# Mutating an antibody Fv against a NifU C-terminal domain

Target, a Patescibacteria NIF system FeS cluster assembly NifU C-terminal domain-containing protein: MIEQIEKILNEVRPGIQADGGDVRLKSVKDGVVTLKINGACAGCPMARLTLDDGVGKMIKDKIEEVYSVICE

Starting Fv: VH: EVQLQQSGPELEKPGASVKISCMASGYTSPYIAVNWVKQSNGKSLEWIGNIFPYSEATRYNQKFKDKATLTVDKSSSTAYMQLKSLTSEDSAVYYCARNLPFSPFSGAFHYWGQGTSVTVSS VL: DIVMTQSPATLSVTPGDRVSLSCRASQSIRKSLHWYQQKSHESPRLLIKYSSPVGIPSRFSGSGSGSDFTLSINSVEPEDVGVYYCQNAYSPPLTFGSGTKLEIK

Predicted complex (target, then binder):
């Protein structure tokens, strides 16, 4: 499960790093994946909405055990 | 290199509908939104909304939520915007735009279509 | 909605001049601002993402945070003629300034 999540994050990580940020898997607990986004857009409303509709949706759809993805 | 090819110019009567296409070629990511932008009088740029090809989730600028409908055909890498109940105020150039394949969070538009001119007769 | 105010509306310059284009947001957008160039009869082109040039000539630079932002061109070239737009990328709706037209006199 953690390995599958990291494969998905690796698809987007180079682009985030090119923007001066990063994305990390912080924890997986009881089907909840917690990600941490660092950098210029960290904590902005647009980044959270993009997570919800983009990468987070991909994680939930590709990994059956995951029912929620959140960003700190 | 990503290229966004839009459908051709449209001339319509008031009250009609029009559907504009935006087809991506080259490497694209289904997890990067397709954004739509209206440019009026060759100046004013307005974000209409976006759609995520994978999830098909949409988000609209409130100003356009009753005017525009965004859809996507995953199999052909084509996004669509339908404008309904056309008036002369809808006359503009409409662009589709996307971020880089690996840059989901910046809200920047790296790739732009060539634009589609919509003219609504008075 | 976050209103983006650009000034001046038109900037007439001589090649080689150093110029600065102003963009103000109606509230803090932290660093979530991008700059675009649109030449006559073309689609907009991303120039600056946040404060970093995007594969463009080094004479372009972006600065600022919060609500006040500046696009600088340290030596204008004739090919720089066009309209420059700033864009809020902090929160939807994404909003653009009204543009600054750069022209050569």
């Amino acid at each position: 499960m953690i390995e599958q999540i990291e494969k998905i994050l690796n698809e987007v990580r180079p682009g985030i790093q090119a923007d001066g940020g990063d994305v990390r898997l912080k924890s997986v607990k009881d089907g909840v994946v917690t990600l941490k986004i660092n950098g210029a857009c960290a904590g902005c409303p647009m980044a959270r909405l993009t997570l919800d509709d983009g990468v987070g949706k991909m994680i939930k759809d590709k990994i059956e055990e995951v029912y929620s993805v959140i960003c700190e | 290199e990503v290229q966004l090819q839009q459908s051709g110019p449209e001339l319509e009567k008031p009250g009609a509908s029009v559907k504009i296409s935006c087809m991506a070629s080259g490497y694209t990511s289904p997890y990067i939104a397709v954004n739509w932008v209206k440019q009026s009088n060759g100046k004013s740029l307005e974000w209409i909304g976006n759609i995520f090809p994978y999830s098909e989730a949409t988000r609209y600028n409130q100003k356009f939520k009753d005017k525009a409908t965004l859809t996507v055909d995953k199999s052909s890498s084509t996004a669509y915007m339908q404008l309904k109940s056309l008036t002369s105020e809808d006359s503009a150039v409409y662009y589709c735009a996307r971020n880089l394949p690996f840059s989901p969070f910046s809200g920047a538009f790296h790739y732009w279509g060539q634009g589609t001119s919509v003219t609504v007769s008075s | 909605d976050i209103v983006m105010t650009q000034s001046p509306a038109t900037l007439s310059v001589t090649p080689g001049d150093r110029v600065s284009l102003s963009c103000r947001a109606s509230q803090s957008i932290r660093k979530s601002l991008h700059w675009y160039q649109q030449k006559s009869h073309e689609s907009p082109r991303l120039l600056i993402k946040y404060s970093s040039p995007v594969g463009i000539p080094s004479r372009f630079s972006g600065s600022g945070s919060g609500s006040d932002f500046t696009l600088s061109i340290n030596s204008v070239e004739p090919e720089d003629v066009g309209v420059y737009y700033c864009q809020n990328a902090y929160s939807p709706p994404l909003t653009f300034g009204s543009g600054t037209k750069l022209e050569i006199k």

The site was largely helical, with hydrophobic patches around Ile16, Met46 and Met58, acidic Asp19 and Asp53, and a loop carrying Cys41 and Cys44. Binder residues are labelled HC (heavy chain) or LC (light chain) and numbered sequentially along each; unlabelled residues are the target's.

Nothing here was made or tested, and all structures and binding effects are predictions. Each design mutated the baseline, the best sequence up to that point.

## HC Y31W + HC F105Y

HC Tyr31 touched Met58, while HC Phe105 sat among Ile16, Ile37, Ala47, Thr50 and Leu51. The variant was predicted to bind about as well as the baseline and was set aside. HC Trp31 spread onto Val12, Ile16, Gly54 and Val55, but HC Tyr105 shifted toward Cys41, leaving Ile16, Thr50 and Leu51. Gain and loss may have cancelled.

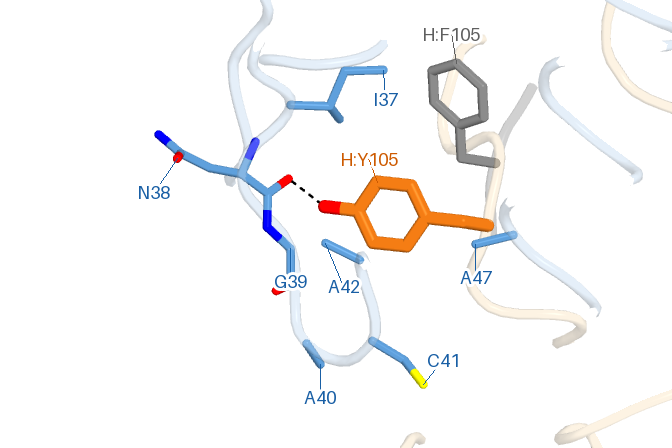
HC F105Y near Ile37, Cys41 and Ala47, with the old side chain gray, the new one orange and target residues blue. Here and below, any dashes link polar atoms that lie close in one sampled model; only those that persist from model to model count as bonds in the text.

## HC Y31W + LC Y50M

HC Tyr31 lay against Met58, and LC Tyr50 against Ala40. The pair roughly tied on predicted affinity, so the baseline stood. HC Trp31 added Val12 and Gly54, and LC Met50 moved to Cys41. The larger ring again brought no evident net benefit.

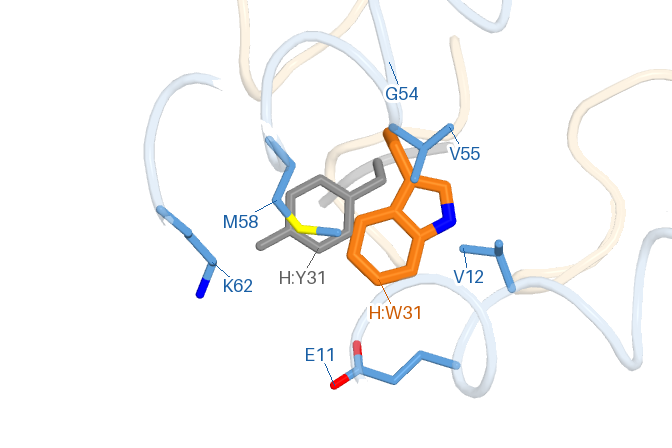
HC Y31W beside Val12, Gly54 and Met58.

## HC F102L + LC Y90W

HC Phe102 made backbone hydrogen bonds with Gly15 and Ile16. LC Tyr90 covered Cys44 and Pro45 and bonded to the Met46 backbone. Computed affinity was about level, and neither mutation was kept. HC Leu102 traded its bonds for contact with Val12, while LC Trp90 preserved the old contacts, suggesting room for another aromatic.

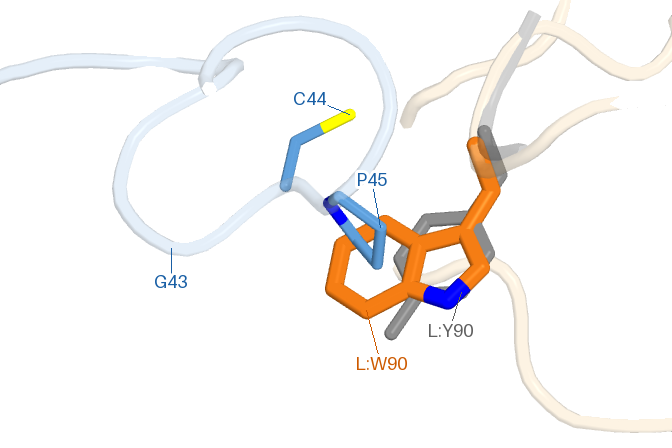
LC Y90W beside Cys44 and Pro45.

## HC F52Y + HC F105T

HC Phe52 rested on Thr50, Asp53 and Gly54, and HC Phe105 occupied the Ile37 patch. The pair neither clearly helped nor hurt modelled binding and was dropped. HC Tyr52 kept the same partners, but HC Thr105 only grazed the target. New contacts nearby, including an HC Pro104 backbone hydrogen bond to Thr50, may have compensated.

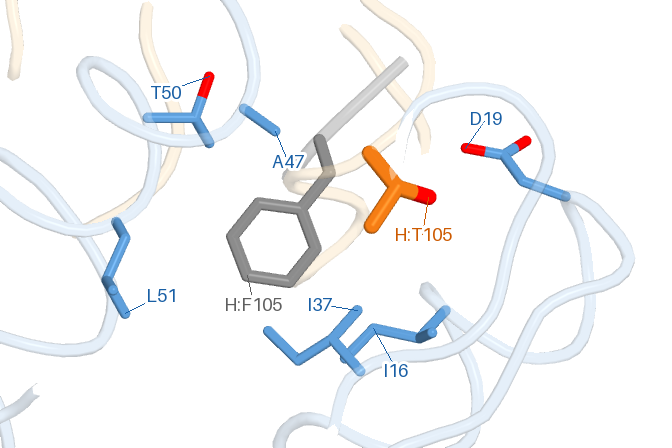
HC F105T near Ile16, Asp19 and Ile37.

## HC S103T + HC F105L

HC Ser103 hydrogen-bonded to Asp19, and HC Phe105 reached Ile37 and Leu51. The variant was expected to bind about equally well, leaving the baseline unchanged. HC Thr103 touched Gly15 and Asp19 without that bond, while HC Leu105 retained Ile37 and Ala47. HC Ser106 and the HC Leu105 backbone now bonded to Asp19, so the loop apparently had alternative ways to satisfy it.

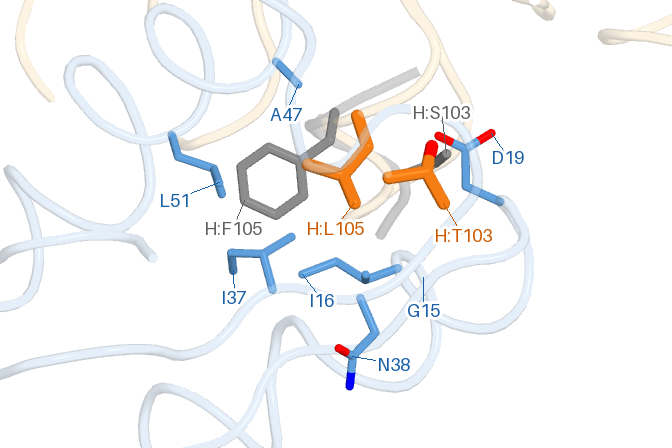
HC F105L and HC S103T near Gly15, Asp19 and Ile37.

## HC P104L + HC G107H

HC Pro104 touched Val12 and Ile16, whereas HC Gly107 had no consistent partner. The pair won on predicted affinity and became the baseline. HC Leu104 kept both hydrophobic contacts, and HC His107 met Met46 and hydrogen-bonded to Thr50. HC Tyr31 also gained a hydrogen bond to Glu11. Filling unused space with histidine plausibly helped, though neither mutation was tried alone.

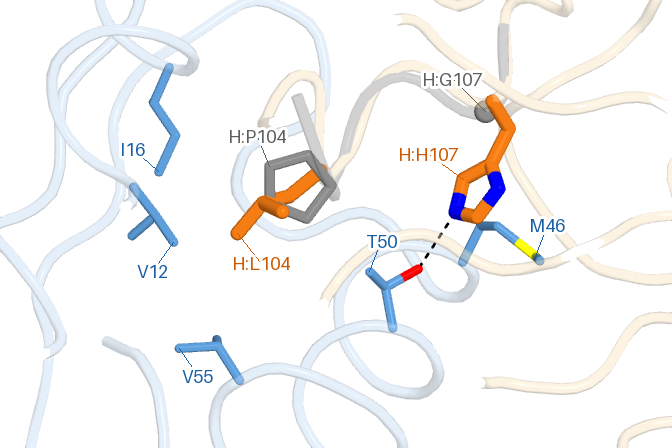
HC P104L and HC G107H with Val12, Ile16, Met46 and Thr50.

## HC Y31K + HC F102M

HC Tyr31 now bonded to Glu11 and touched Val12, Val55 and Met58, while HC Phe102 lay on Glu11 and Val12. Computed affinity decreased, and the design was dropped. HC Lys31 formed a salt bridge with Glu11 but lost Val55, and HC Met102 moved to Pro14. The charge pair may have been poor compensation for a ring on this hydrophobic surface.

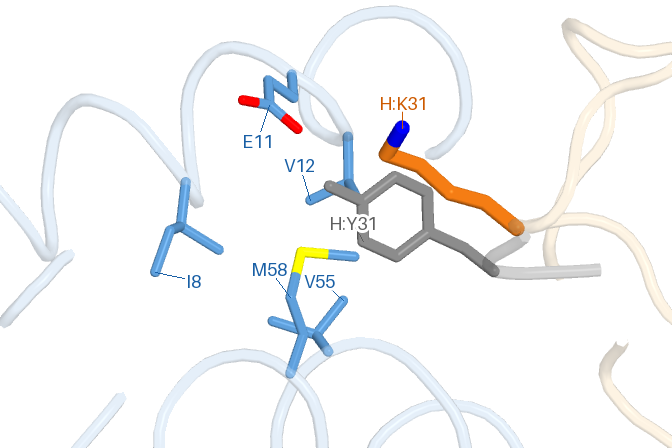
HC Y31K near Glu11, Val12 and Met58.

## HC S103P + LC A89G

HC Ser103 hydrogen-bonded to Asp19, and LC Ala89 only brushed Cys41 and Met46. The pair hurt predicted binding and was discarded. Both replacements made marginal contact, HC Leu104 left Val12, and HC Phe105 left Thr50. Proline's constrained backbone may have distorted the loop, although the glycine could share responsibility.

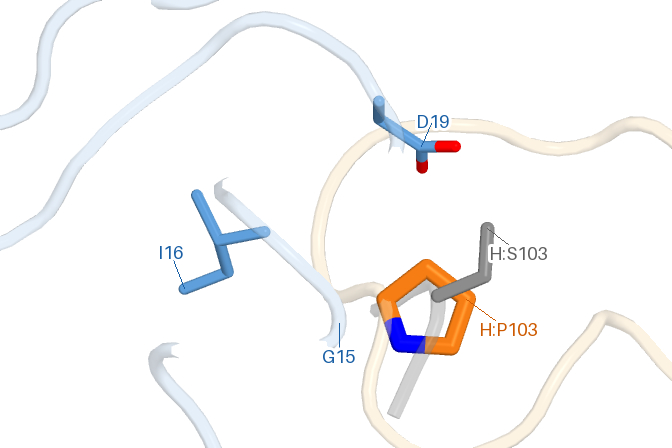
HC S103P beside Gly15, Ile16 and Asp19.

## HC L104S + LC L94F

HC Leu104 contacted Val12 and Ile16, and LC Leu94 contacted Met46. The variant was predicted to be far less able to bind and was rejected. It could not be placed reliably on the target, so contacts offered no explanation. Serine may have removed hydrophobic cover, or phenylalanine crowded Met46.

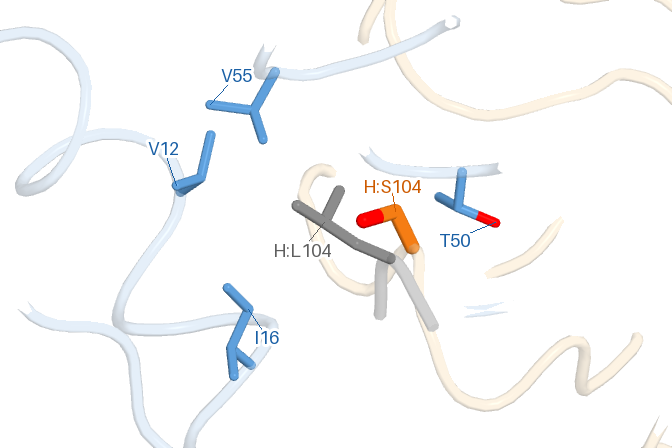
HC L104S with Val12, Ile16, Thr50 and Val55.

## HC Y31F + HC F102M

HC Tyr31 bridged Glu11 and the Val12, Val55 and Met58 patch, with HC Phe102 alongside on Glu11 and Val12. The pair won by a large margin on predicted affinity and became the baseline. HC Phe31 gave up the hydrogen bond but kept the patch and added Gly54. HC Met102 met Pro14 and Ala18, and HC Leu104 bonded to the Gly15 backbone.

This design differed from HC Y31K + HC F102M only at HC position 31, so phenylalanine was favored over lysine there, probably for its nonpolar ring. Its advantage over tyrosine could not be separated from the methionine's effect.

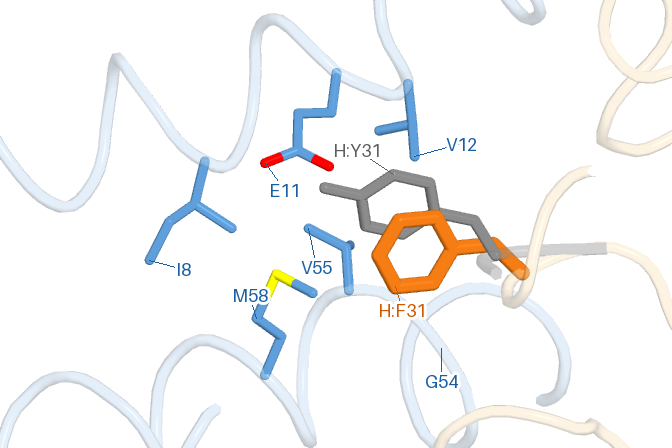
HC Y31F among Val12, Gly54, Val55 and Met58.

## HC Y54I + HC S103H

HC Tyr54 lay along Lys57, Met58 and Asp61, hydrogen-bonding to the last, and HC Ser103 bonded to Asp19. Modelled affinity fell sharply, and the baseline stayed. HC Ile54 reached only Gly54. HC His103 kept a bond to Asp19 and touched Ala18, which HC Met102 lost. Reduced helix coverage was a plausible cause, as was crowding by histidine.

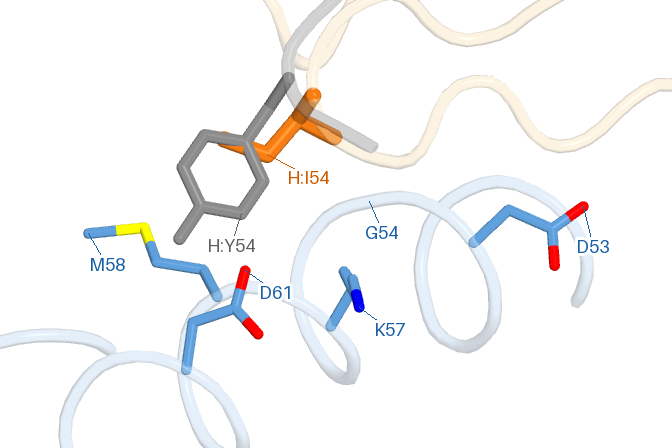
HC Y54I near Gly54, Lys57, Met58 and Asp61.

## HC M102G + LC Y90F

HC Met102 covered Pro14 and Ala18, and LC Tyr90 engaged Cys44, Pro45 and Met46. The pair hurt computed binding and was not kept. LC Phe90 preserved its contacts, whereas HC Gly102 scarcely reached the target and HC Leu104 lost Val12. That pointed toward the missing methionine side chain, without proving it.

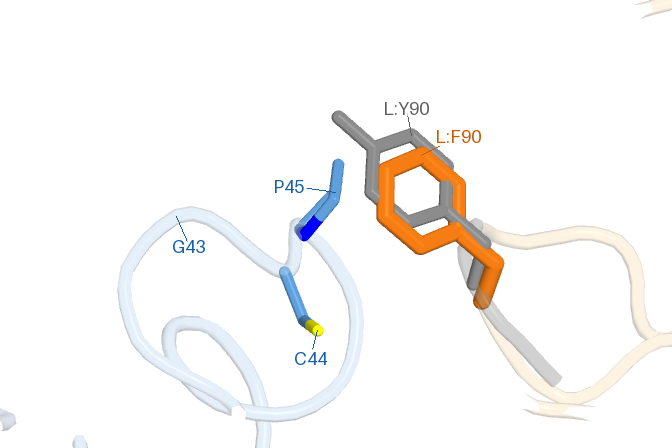
LC Y90F beside Cys44 and Pro45.

## HC F52E + HC S55R

HC Phe52 rested on Thr50 and Asp53, while HC Ser55 bonded to the Asp53 backbone and touched Lys57. The variant was expected to bind far more weakly and was rejected. No dependable bound arrangement emerged. Like charges may have repelled, with HC Glu52 near Asp53 and HC Arg55 near Lys57.

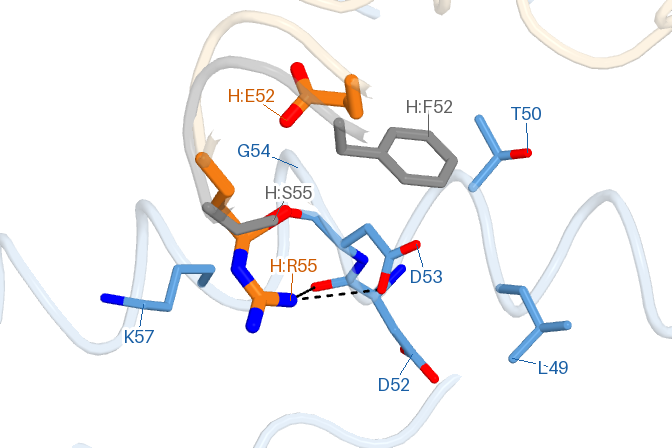
HC S55R and HC F52E near Thr50, Asp53 and Lys57.

## HC A57V + HC L100S

HC Ala57 touched Asp53, and HC Leu100 had no persistent target contact. The pair won on predicted affinity and was carried forward. HC Val57 extended to Lys57, while HC Ser100 stayed off the target. HC Phe31 gained Ile8, and the HC Leu104 backbone bonded to Asp19 as HC Ser103 let go. Valine's extra reach, a reshaped loop or both may have contributed.

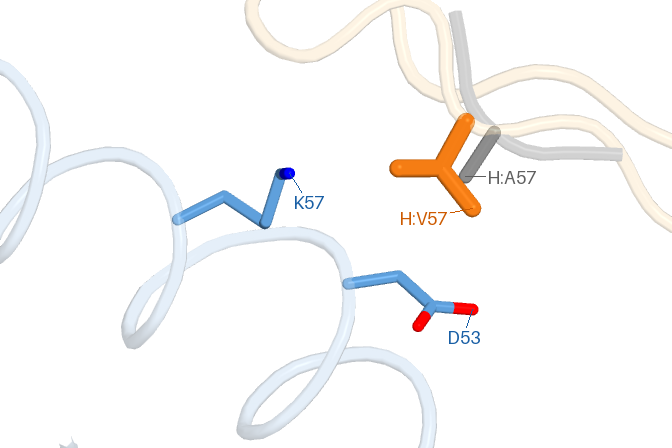
HC A57V beside Asp53 and Lys57.

## HC I32S + HC S55T

HC Ile32 lacked a regular target partner, and HC Ser55 engaged Lys57 and the Asp53 backbone. Computed affinity increased, and both mutations were kept. HC Thr55 preserved the hydrogen bond and added Gly54 and Met58, though HC Tyr54 lost Asp61. Threonine's methyl probably improved the fit, but HC Ser32, still off the target, could have acted indirectly.

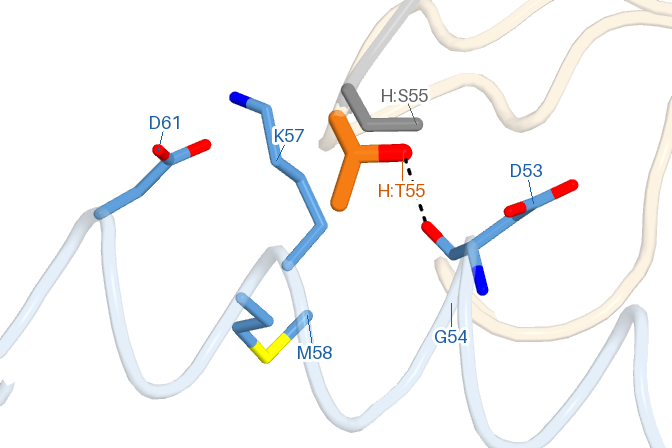
HC S55T with Asp53, Gly54, Lys57 and Met58.

## The resulting Fv

That last design was the best overall, with a confidently modelled interface and far better predicted binding than the start. It carried HC Y31F + I32S + S55T + A57V + L100S + F102M + P104L + G107H, with LC unchanged.

Final Fv: VH: EVQLQQSGPELEKPGASVKISCMASGYTSPFSAVNWVKQSNGKSLEWIGNIFPYTEVTRYNQKFKDKATLTVDKSSSTAYMQLKSLTSEDSAVYYCARNSPMSLFSHAFHYWGQGTSVTVSS VL: DIVMTQSPATLSVTPGDRVSLSCRASQSIRKSLHWYQQKSHESPRLLIKYSSPVGIPSRFSGSGSGSDFTLSINSVEPEDVGVYYCQNAYSPPLTFGSGTKLEIK

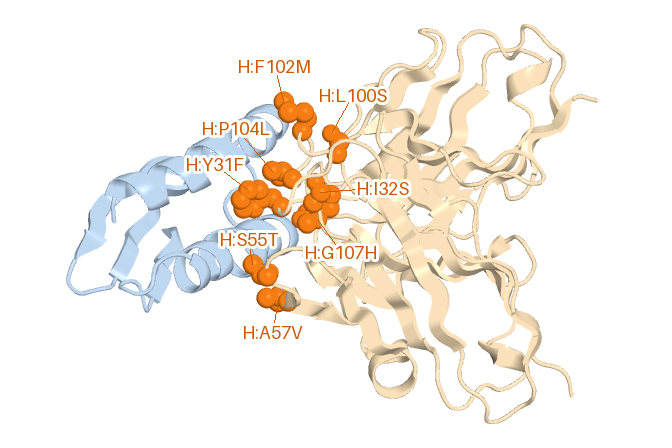
The whole final complex, with the target pale blue, the binder pale orange and side chains differing from the start as orange spheres.

## What the target wants

The predictions favored nonpolar coverage of the helices: HC Phe31 over Ile8, Val12, Val55 and Met58, HC Met102 on Pro14 and Ala18, and HC Leu104 by Val12. Aromatics at HC 52 and 54, with compact HC Thr55 and HC Val57, suited the stretch from Leu49 to Lys62. HC Phe105 covered the Ile37 patch, though early substitutes were tolerated.

The favored polar contacts were HC His107 to Thr50, HC Thr55 to the Asp53 backbone, and LC Lys49, HC Ser106 and the adjoining loop backbone to Asp19. An aromatic at LC 90 held Cys44 and Pro45, with LC Leu94 on Met46.

The predictions argued against lysine at HC 31. Less certainly, because mutations came in pairs, they disfavored HC Glu52 with HC Arg55, smaller side chains at HC 54, 102 or 104, proline or histidine at HC 103, and LC Gly89 or LC Phe94.